A binder for this site on bacterial acylphosphatase has to satisfy two kinds of surface at once. One is a helix where greasy side chains sit among charged and polar ones. The other is a neighbouring strand with exposed backbone. Covering the greasy patches is favorable, but any polar group buried along the way needs a partner to replace the water it loses.

Target sequence: MIKAMHFLITGLVQGVGFRYATREKAQQLGICGWVKNRADGRVELWAEGNAVALDQLTIWLQQGPPAARVDHVTIERADIKQYTEFQIKELT

Starting nanobody: QLQLVESGGGLVQAGGSLRLSCTASGSLYLAGWFRQGPGKEREFVAVIIIYGGKKYYVDSVKGRFTISRDNAKNTLYLQMNSLKSEDTAVYYCAATEGGIISSTYWGKGTRVTVSS

Predicted starting complex, target first:
């Protein structure tokens, strides 16, 4: 069963490869959705996958990539949007 | 705010055992332990997902550490067996609230020292 979760990651999380590492991890887990930087310095993430995949992503997000310092992971359960890939979102 | 109260750290000989506990009130999504050894980054050790009870371990502790929860006491346990010197670290209890919007909360940590 596919679920959706929405994450906000607080800490030293921008400019440290966080979005790239998140996409790589999501692809390994079969998770679809997106990740982006926010203007307030947080990383925002939408993830759709099975329960095991989302658990493993949640655990990984507590650490992030080596260069990051994750202070808080804020989590909200969400309604599925049916994403078919995992993308890094960019501002235009 | 979620309150986390840790106990059970101490000094133990290699090959020995120790049991950590963490009392956390409230509605939880996940709870577990992370650790930070001397000069190292904080690392994941063990986590239990409150709904369904699924457990996750870092590879280096599989077969030696067991995470469990007493639902009646809102208490999380980490049974650490066959301890090694590389298990020496400050162990932090961590928990994420359930509900619409939640964040991960951390305890102050409990020190585990494994002597050879």
């Amino acid at each position: 069963m596919i679920k959706a979760m929405h994450f906000l990651i607080t800490g030293l999380v921008q400019g440290v490869g966080f979005r790239y590492a998140t996409r790589e991890k999501a692809q390994q887990l079969g998770i679809c959705g997106w990740v982006k930087n926010r203007a307030d310095g947080r990383v925002e993430l939408w993830a759709e996958g099975n329960a095991v995949a989302l658990d493993q992503l949640t655990i990984w997000l507590q650490q992030g990539p080596p260069a990051a310092r994750v202070d808080h992971v804020t989590i909200e359960r969400a309604d599925i949007k049916q994403y078919t890939e995992f993308q890094i979102k960019e501002l235009t | 705010q979620l309150q986390l109260v840790e106990s059970g750290g101490g000094l133990v000989q290699a090959g020995g055992s120790l049991r950590l506990s963490c009392t956390a009130s409230g509605s939880l999504y996940l709870a577990g332990w992370f650790r930070q050894g001397p000069g190292k980054e904080r690392e994941f050790v063990a986590v239990i997902i409150i709904y369904g009870g699924k457990k996750y371990y870092v590879d280096s502790v599989k077969g030696r550490f067991t995470i469990s929860r007493d639902n009646a006491k809102n208490t999380l346990y980490l049974q650490m067996n066959s301890l090694k010197s590389e298990d020496t670290a400050v162990y932090y209890c961590a928990a994420t609230e359930g509900g619409i919007i939640s964040s991960t909360y951390w305890g102050k940590g409990t020190r585990v020292t494994v002597s050879s």

At the outset, binder Y29 and Y56 hydrogen-bond to D55 on the target helix, while binder F44, V47 and Y56 gather around target I59. Binder S102 and T104 pair their backbones with I75 and V73 on the target strand.

All structures and outcomes here are computed, so a model's assessment of the interface, rather than an experiment, decides each verdict. Each variant is made from and compared with the template, the best design so far, and every mutation is in the binder.

## Variant 1: I100F and T104L

What happens when I100F and T104L add hydrophobic bulk along the target strand?

Prediction: Binding is weaker. In the template, binder I100 only grazes the strand, but T104 rests against target Q62 and hydrogen-bonds to it. Leucine has no hydroxyl to offer that amide, a possible cause, though the variant's pose is too uncertain to check.

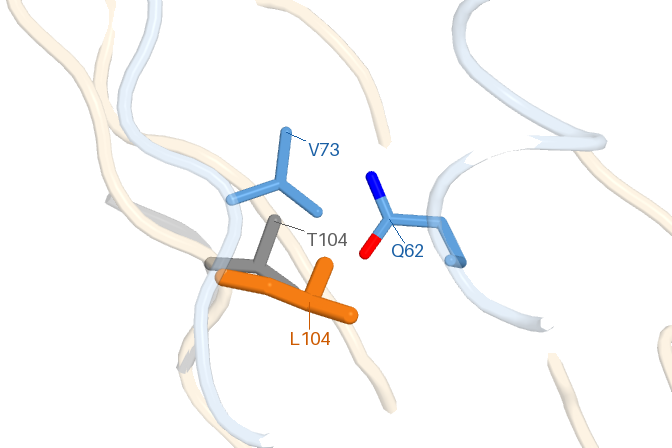
T104L overlaid on the template's pose, with the old side chain gray, the new one orange, and target Q62 and V73 blue. Here and below, any dashes link polar atoms that lie close in one sampled model; the discussion ignores those that don't recur across predictions.

## Variant 2: I50L and K54I

How does the binder respond to I50L with K54I?

Prediction: It binds much more weakly, and cannot be reliably placed. Binder K54 lies against target V52 in the template, while I50 has no consistent target partner. These contacts do not explain so large a drop.

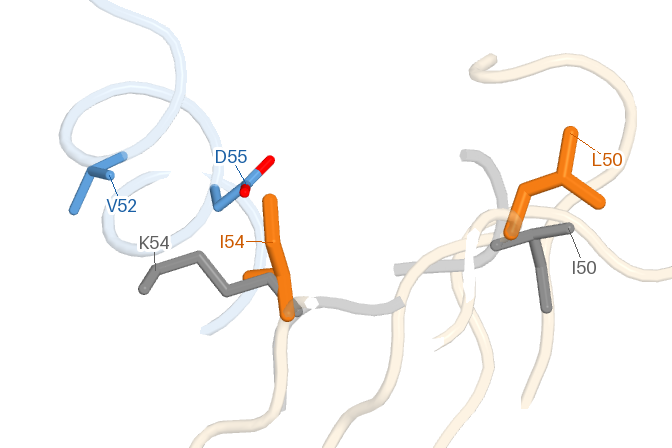
K54I and I50L overlaid on the template's pose, with target V52 and D55.

## Variant 3: G52N

What does G52N do by giving a loop glycine a side chain?

Prediction: Binding becomes much stronger, and this variant is the new template. The glycine has no regular target contact, and the asparagine only brushes target D55. Elsewhere, binder Y29 settles against target D55 and T58, binder L30 also meets T58, and binder Y56 lets go of D55. Asparagine is less flexible than glycine, so it may favor a loop shape that suits the helix.

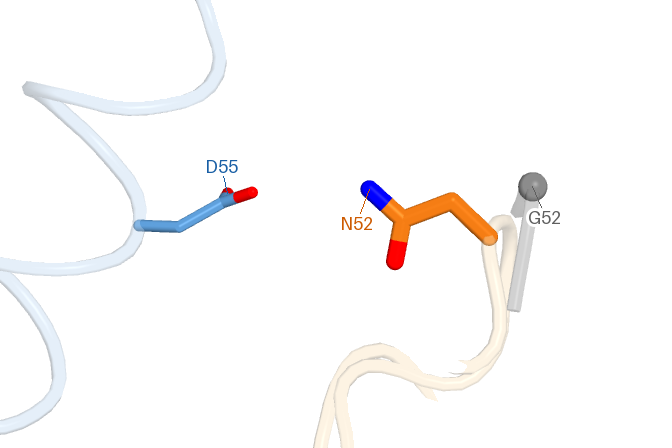
G52N beside target D55.

## Variant 4: Y51Q

Can an amide stand in for a phenol, as in Y51Q?

Prediction: The result is weaker binding. Binder Y51 both covers target D55 and hydrogen-bonds to it, whereas glutamine makes no lasting contact. Binder Y56 returns to D55 and binder K54 to target V52, without making up the loss. Tyrosine's reach and rigid ring probably help deliver a donor to the carboxylate.

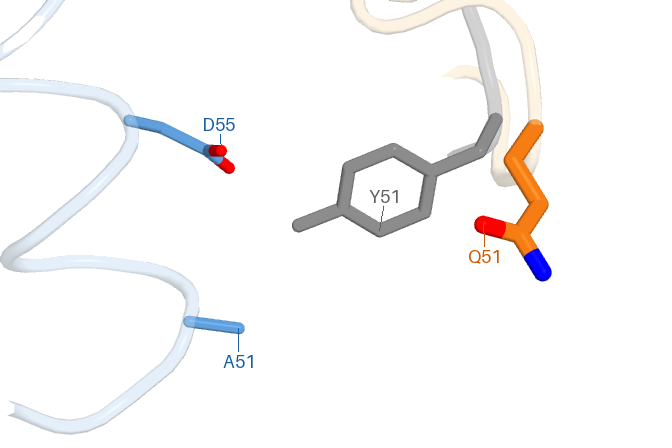
Y51Q with target A51 and D55.

## Variant 5: K54R and Y56F

What follows from two conservative mutations, K54R and Y56F?

Prediction: Binding is far weaker. Binder R54 sits more fully against target V52 than lysine does, and binder F56 keeps the ring's contacts with target Q56 and I59. The missing hydroxyl or the bulkier charged group could be responsible, but the contacts reveal no cause.

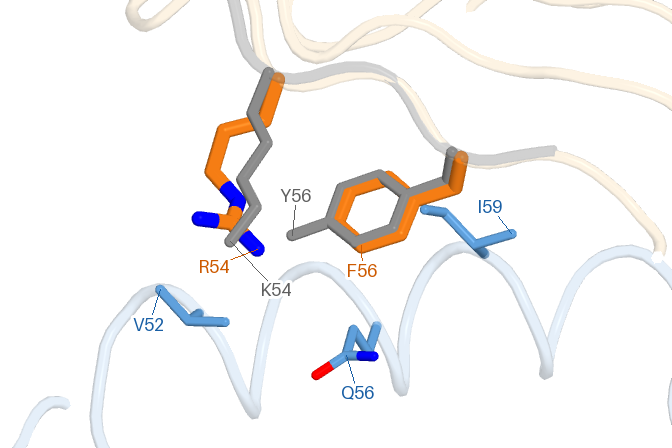
Y56F and K54R with target V52, Q56 and I59.

## Variant 6: Y29F and S103R

How does Y29F fare alongside S103R?

Prediction: Much weaker binding follows, with no dependable pose. In the template, binder Y29 hydrogen-bonds to target D55, and binder S103 to target H72. Phenylalanine lacks the donor for the first bond, and arginine is far longer than serine, so either mutation could disrupt the fit.

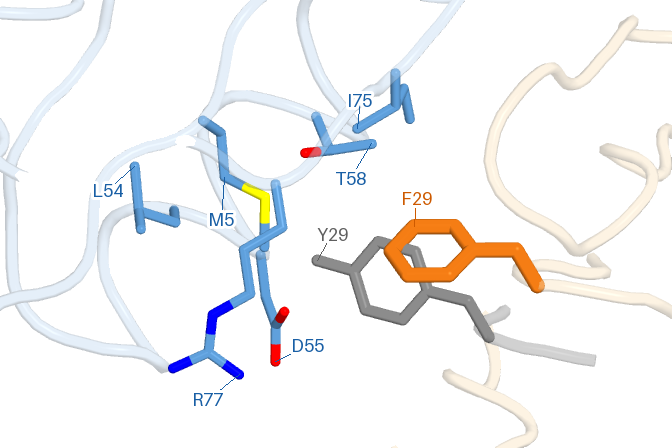
Y29F among target M5, L54, D55, T58, I75 and R77.

## Variant 7: Y56I and S103T

What if Y56I and S103T introduce side chains that branch close to the backbone?

Prediction: This pair makes binding much weaker and leaves the pose unresolved. Binder Y56 spans target Q56 and I59, a surface that isoleucine may be too short to cover. Threonine's extra methyl could also disturb the bond from binder position 103 to target H72.

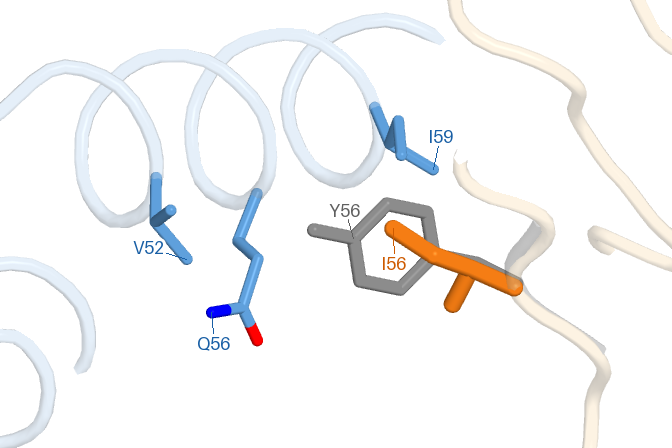
Y56I overlaid on the template's pose, with target V52, Q56 and I59.

## Variant 8: T96I and S102F

What comes of trading two hydroxyl side chains for hydrophobic ones with T96I and S102F?

Prediction: Binding is stronger, so both mutations enter the template. Binder F102 keeps the backbone bond to target I75 and lays its ring against I75 and R77. Binder I96, like the threonine before it, touches the target only lightly, and binder Y29 and L30 draw away from target T58. Added nonpolar contact may help, but neither mutation can be credited alone.

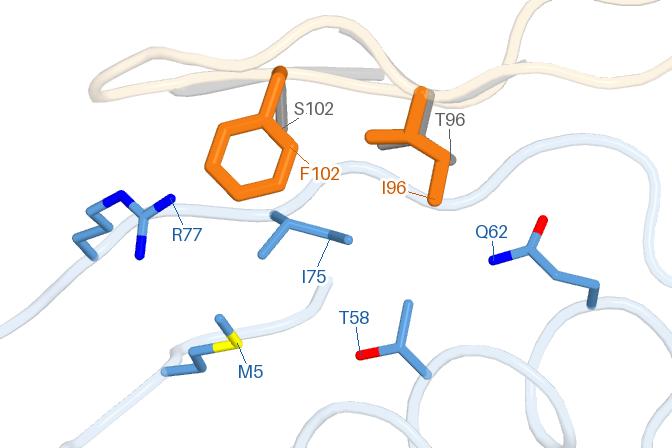
S102F and T96I with target M5, T58, Q62, I75 and R77.

## Variant 9: Y51F and Y56V

How do Y51F and Y56V affect the side facing the helix?

Prediction: The variant binds far more weakly, and its placement is uncertain. Y51F removes the hydroxyl that bonds to target D55, while Y56V removes the ring lying over target Q56 and I59. Both losses plausibly contribute.

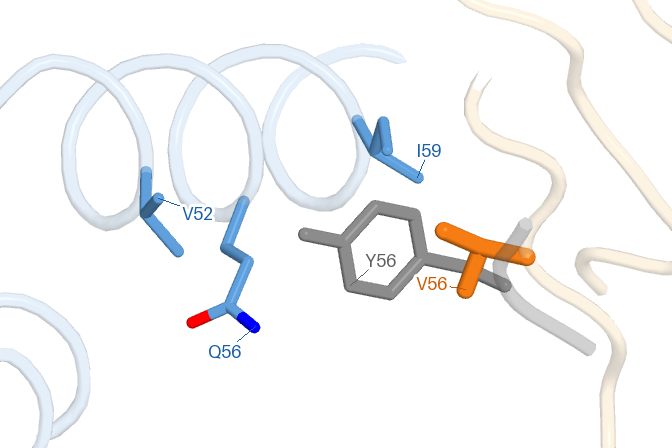
Y56V with target V52, Q56 and I59.

## Variant 10: Y56F and G99A

What is the effect of Y56F when its partner is G99A?

Prediction: Binding is much weaker. Binder F56 still meets target Q56 and I59, but binder A99 loses glycine's backbone hydrogen bond to target R77. Both variants containing Y56F fall sharply, which suggests a role for the hydroxyl without isolating it.

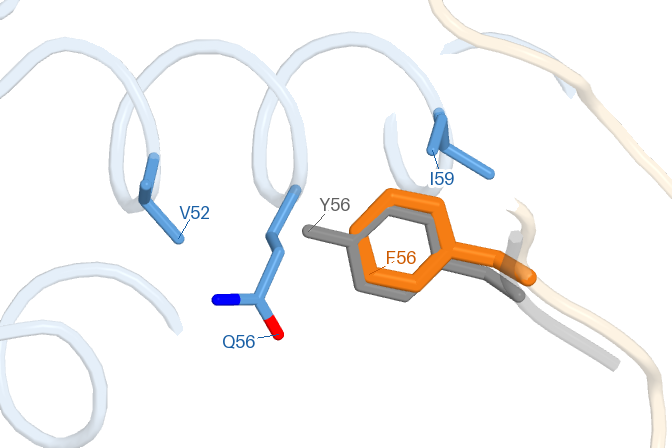
Y56F with target V52, Q56 and I59.

## Variant 11: F102P and S103G

What happens when F102P and S103G alter the backbone's freedom beside the target strand?

Prediction: They leave binding far weaker, with no trustworthy pose. Binder F102 pairs its backbone with target I75. Proline lacks the amide hydrogen used in strand pairing, and a neighbouring glycine adds flexibility, so this segment may no longer lie along the target.

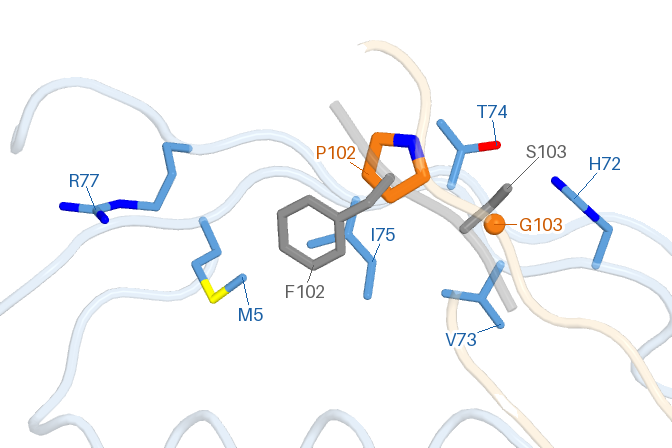
F102P and S103G with target M5, H72, V73, T74, I75 and R77.

## Variant 12: Y56R and F102I

How does the design fare when Y56R and F102I replace two aromatic rings?

Prediction: Its binding is much weaker, and no clear arrangement emerges. Y56R puts a flexible, charged group where a ring covers target Q56 and I59. F102I shortens the side chain that reaches target I75 and R77. Their effects cannot be separated here.

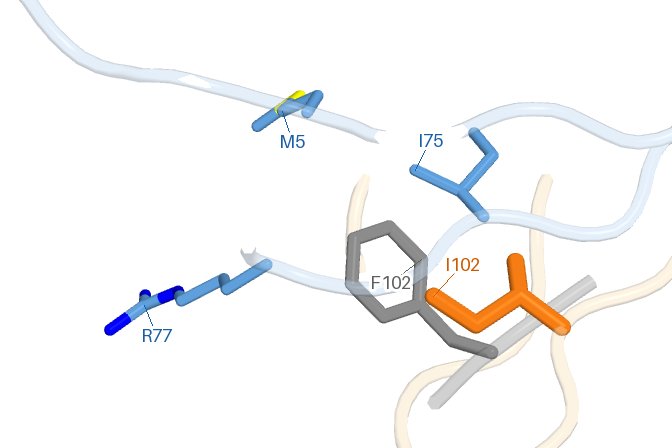
F102I with target M5, I75 and R77.

## Variant 13: F102W

What does a larger ring, F102W, bring?

Prediction: Binding is about the same, and the template stays. Binder W102 retains the backbone bond and side-chain contact with target I75, but leans on target M5 instead of R77. One contact seems to be traded for another of similar value.

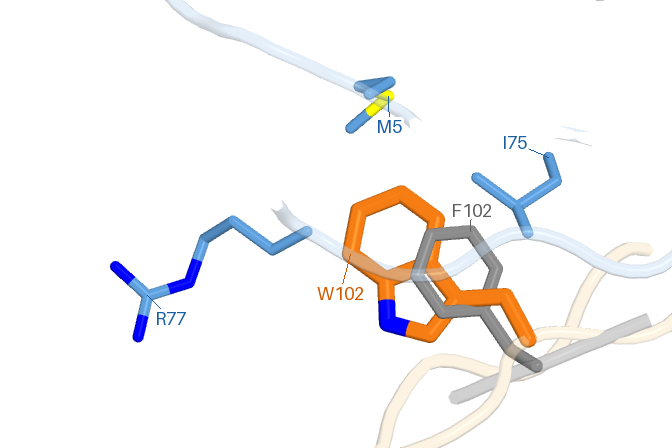
F102W with target M5, I75 and R77.

## Variant 14: Y29N and I100N

How do two small amides, Y29N and I100N, suit the site?

Prediction: Binding turns much weaker, and the pose is unreliable. Asparagine can donate a hydrogen bond, but may not reach target D55 as binder Y29 does. Binder I100 bonds to target R77 through its backbone, so any harm to that bond would probably come through loop shape.

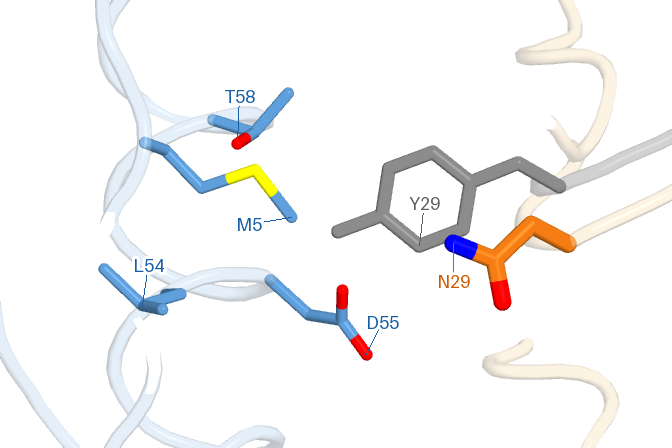
Y29N with target M5, L54, D55 and T58.

## Variant 15: E97P and F102S

What results from E97P combined with F102S, which restores the starting serine?

Prediction: The pair gives stronger binding, and both mutations are carried forward. Binder S102 gives up the ring's contacts but keeps the backbone bond to target I75, and binder T104 regains its backbone bond to target V73. Neither residue at binder position 97 holds a target contact. Proline may stiffen the loop in a shape suited to strand pairing, although it is not tested alone.

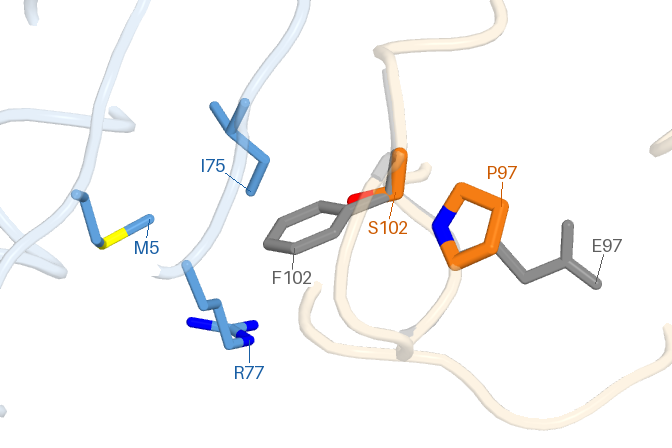
F102S and E97P with target M5, I75 and R77.

## Variant 16: Y56N and T104I

What if Y56N makes one position more polar while T104I makes another less so?

Prediction: Far weaker binding results, without a settled pose. Asparagine probably cannot cover target Q56 and I59 as tyrosine does. Isoleucine keeps the branching of binder T104 but lacks a hydroxyl for target Q62. Either loss could matter.

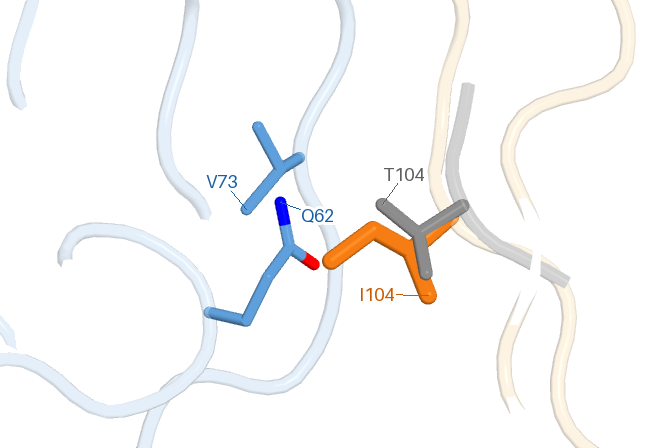
T104I overlaid on the template's pose, with target Q62 and V73.

## Variant 17: K54I and I101K

What does moving a positive charge, through K54I and I101K, do?

Prediction: Binding is essentially unchanged, and neither mutation is kept. Binder K101 rests against target E76 as isoleucine does, forming no salt bridge, and binder I54 skims the helix. Binder E41 gains a salt bridge to target R69, perhaps offsetting the loss of binder R42's bonds to the target backbone and F44's contact with target I59. Tolerance of K54I here casts suspicion on I50L in variant 2, though the templates differ.

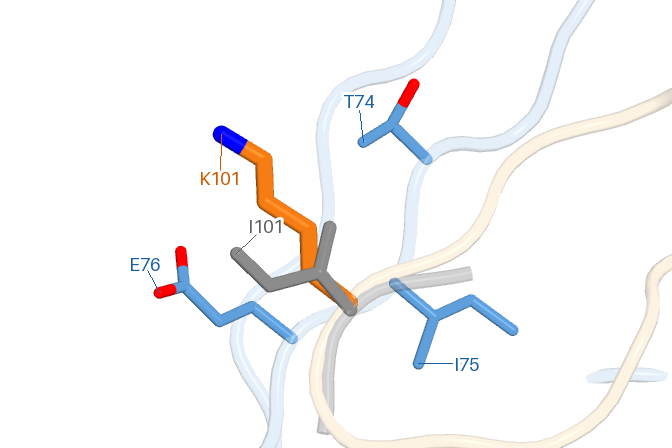
I101K with target T74, I75 and E76.

## Variant 18: G99Y

How does the loop take a large side chain in G99Y?

Prediction: Binding stays about level, so the template is retained. Glycine's backbone bond to target R77 gives way to a glancing contact. That bond therefore looks dispensable, which points further toward Y56F as the problem in variant 10.

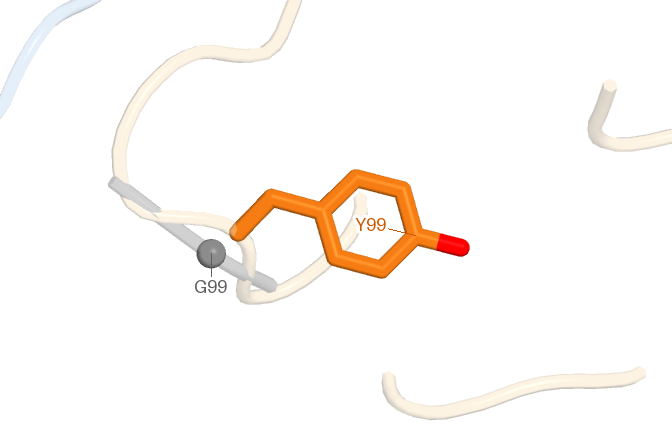
G99Y, with no target residue close enough to be drawn.

## What the target asks of a binder

The best design is variant 15, which differs from the start by G52N, T96I and E97P and has much stronger predicted binding.

Final sequence: QLQLVESGGGLVQAGGSLRLSCTASGSLYLAGWFRQGPGKEREFVAVIIIYNGKKYYVDSVKGRFTISRDNAKNTLYLQMNSLKSEDTAVYYCAAIPGGIISSTYWGKGTRVTVSS

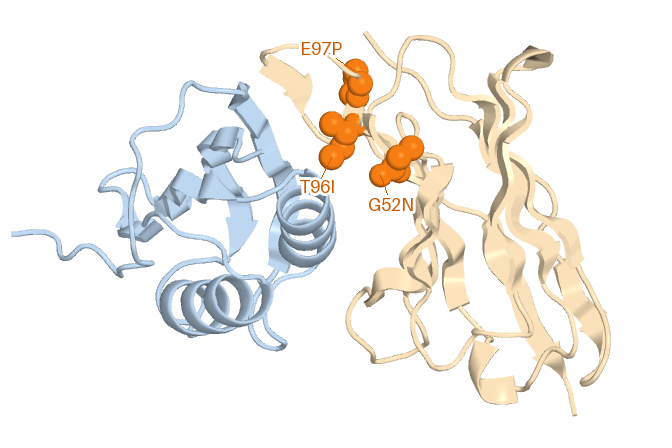
The whole final complex, with the target pale blue, the binder pale orange, and the side chains of G52N, T96I and E97P as orange spheres.

On the helix, the predictions favor tyrosines at binder positions 29 and 51, each offering a ring and a hydroxyl to target D55, with binder I49 alongside. They also favor tyrosine at binder position 56, over target Q56 and I59. Every replacement there comes with much weaker predicted binding, though always beside a second mutation. Binder F44 and V47 cover target I59, binder F34 meets target Q62, and binder R42 bonds to the target backbone, but no variant tests them.

Along the strand, the predictions favor backbone pairing from binder I100, S102 and T104 to target R77, I75 and V73, with threonine's hydroxyl available for target Q62. Binder position 102 accepts serine or a large aromatic ring. Residues with little direct contact also appear to count, possibly by shaping loops: asparagine at binder position 52 has the clearest support, while I96 and P97 each arrive with another mutation.

The predictions argue against stripping rings or hydroxyls from the helix-facing tyrosines, making binder position 104 purely hydrophobic, or placing proline and glycine within the segment that pairs with the target strand.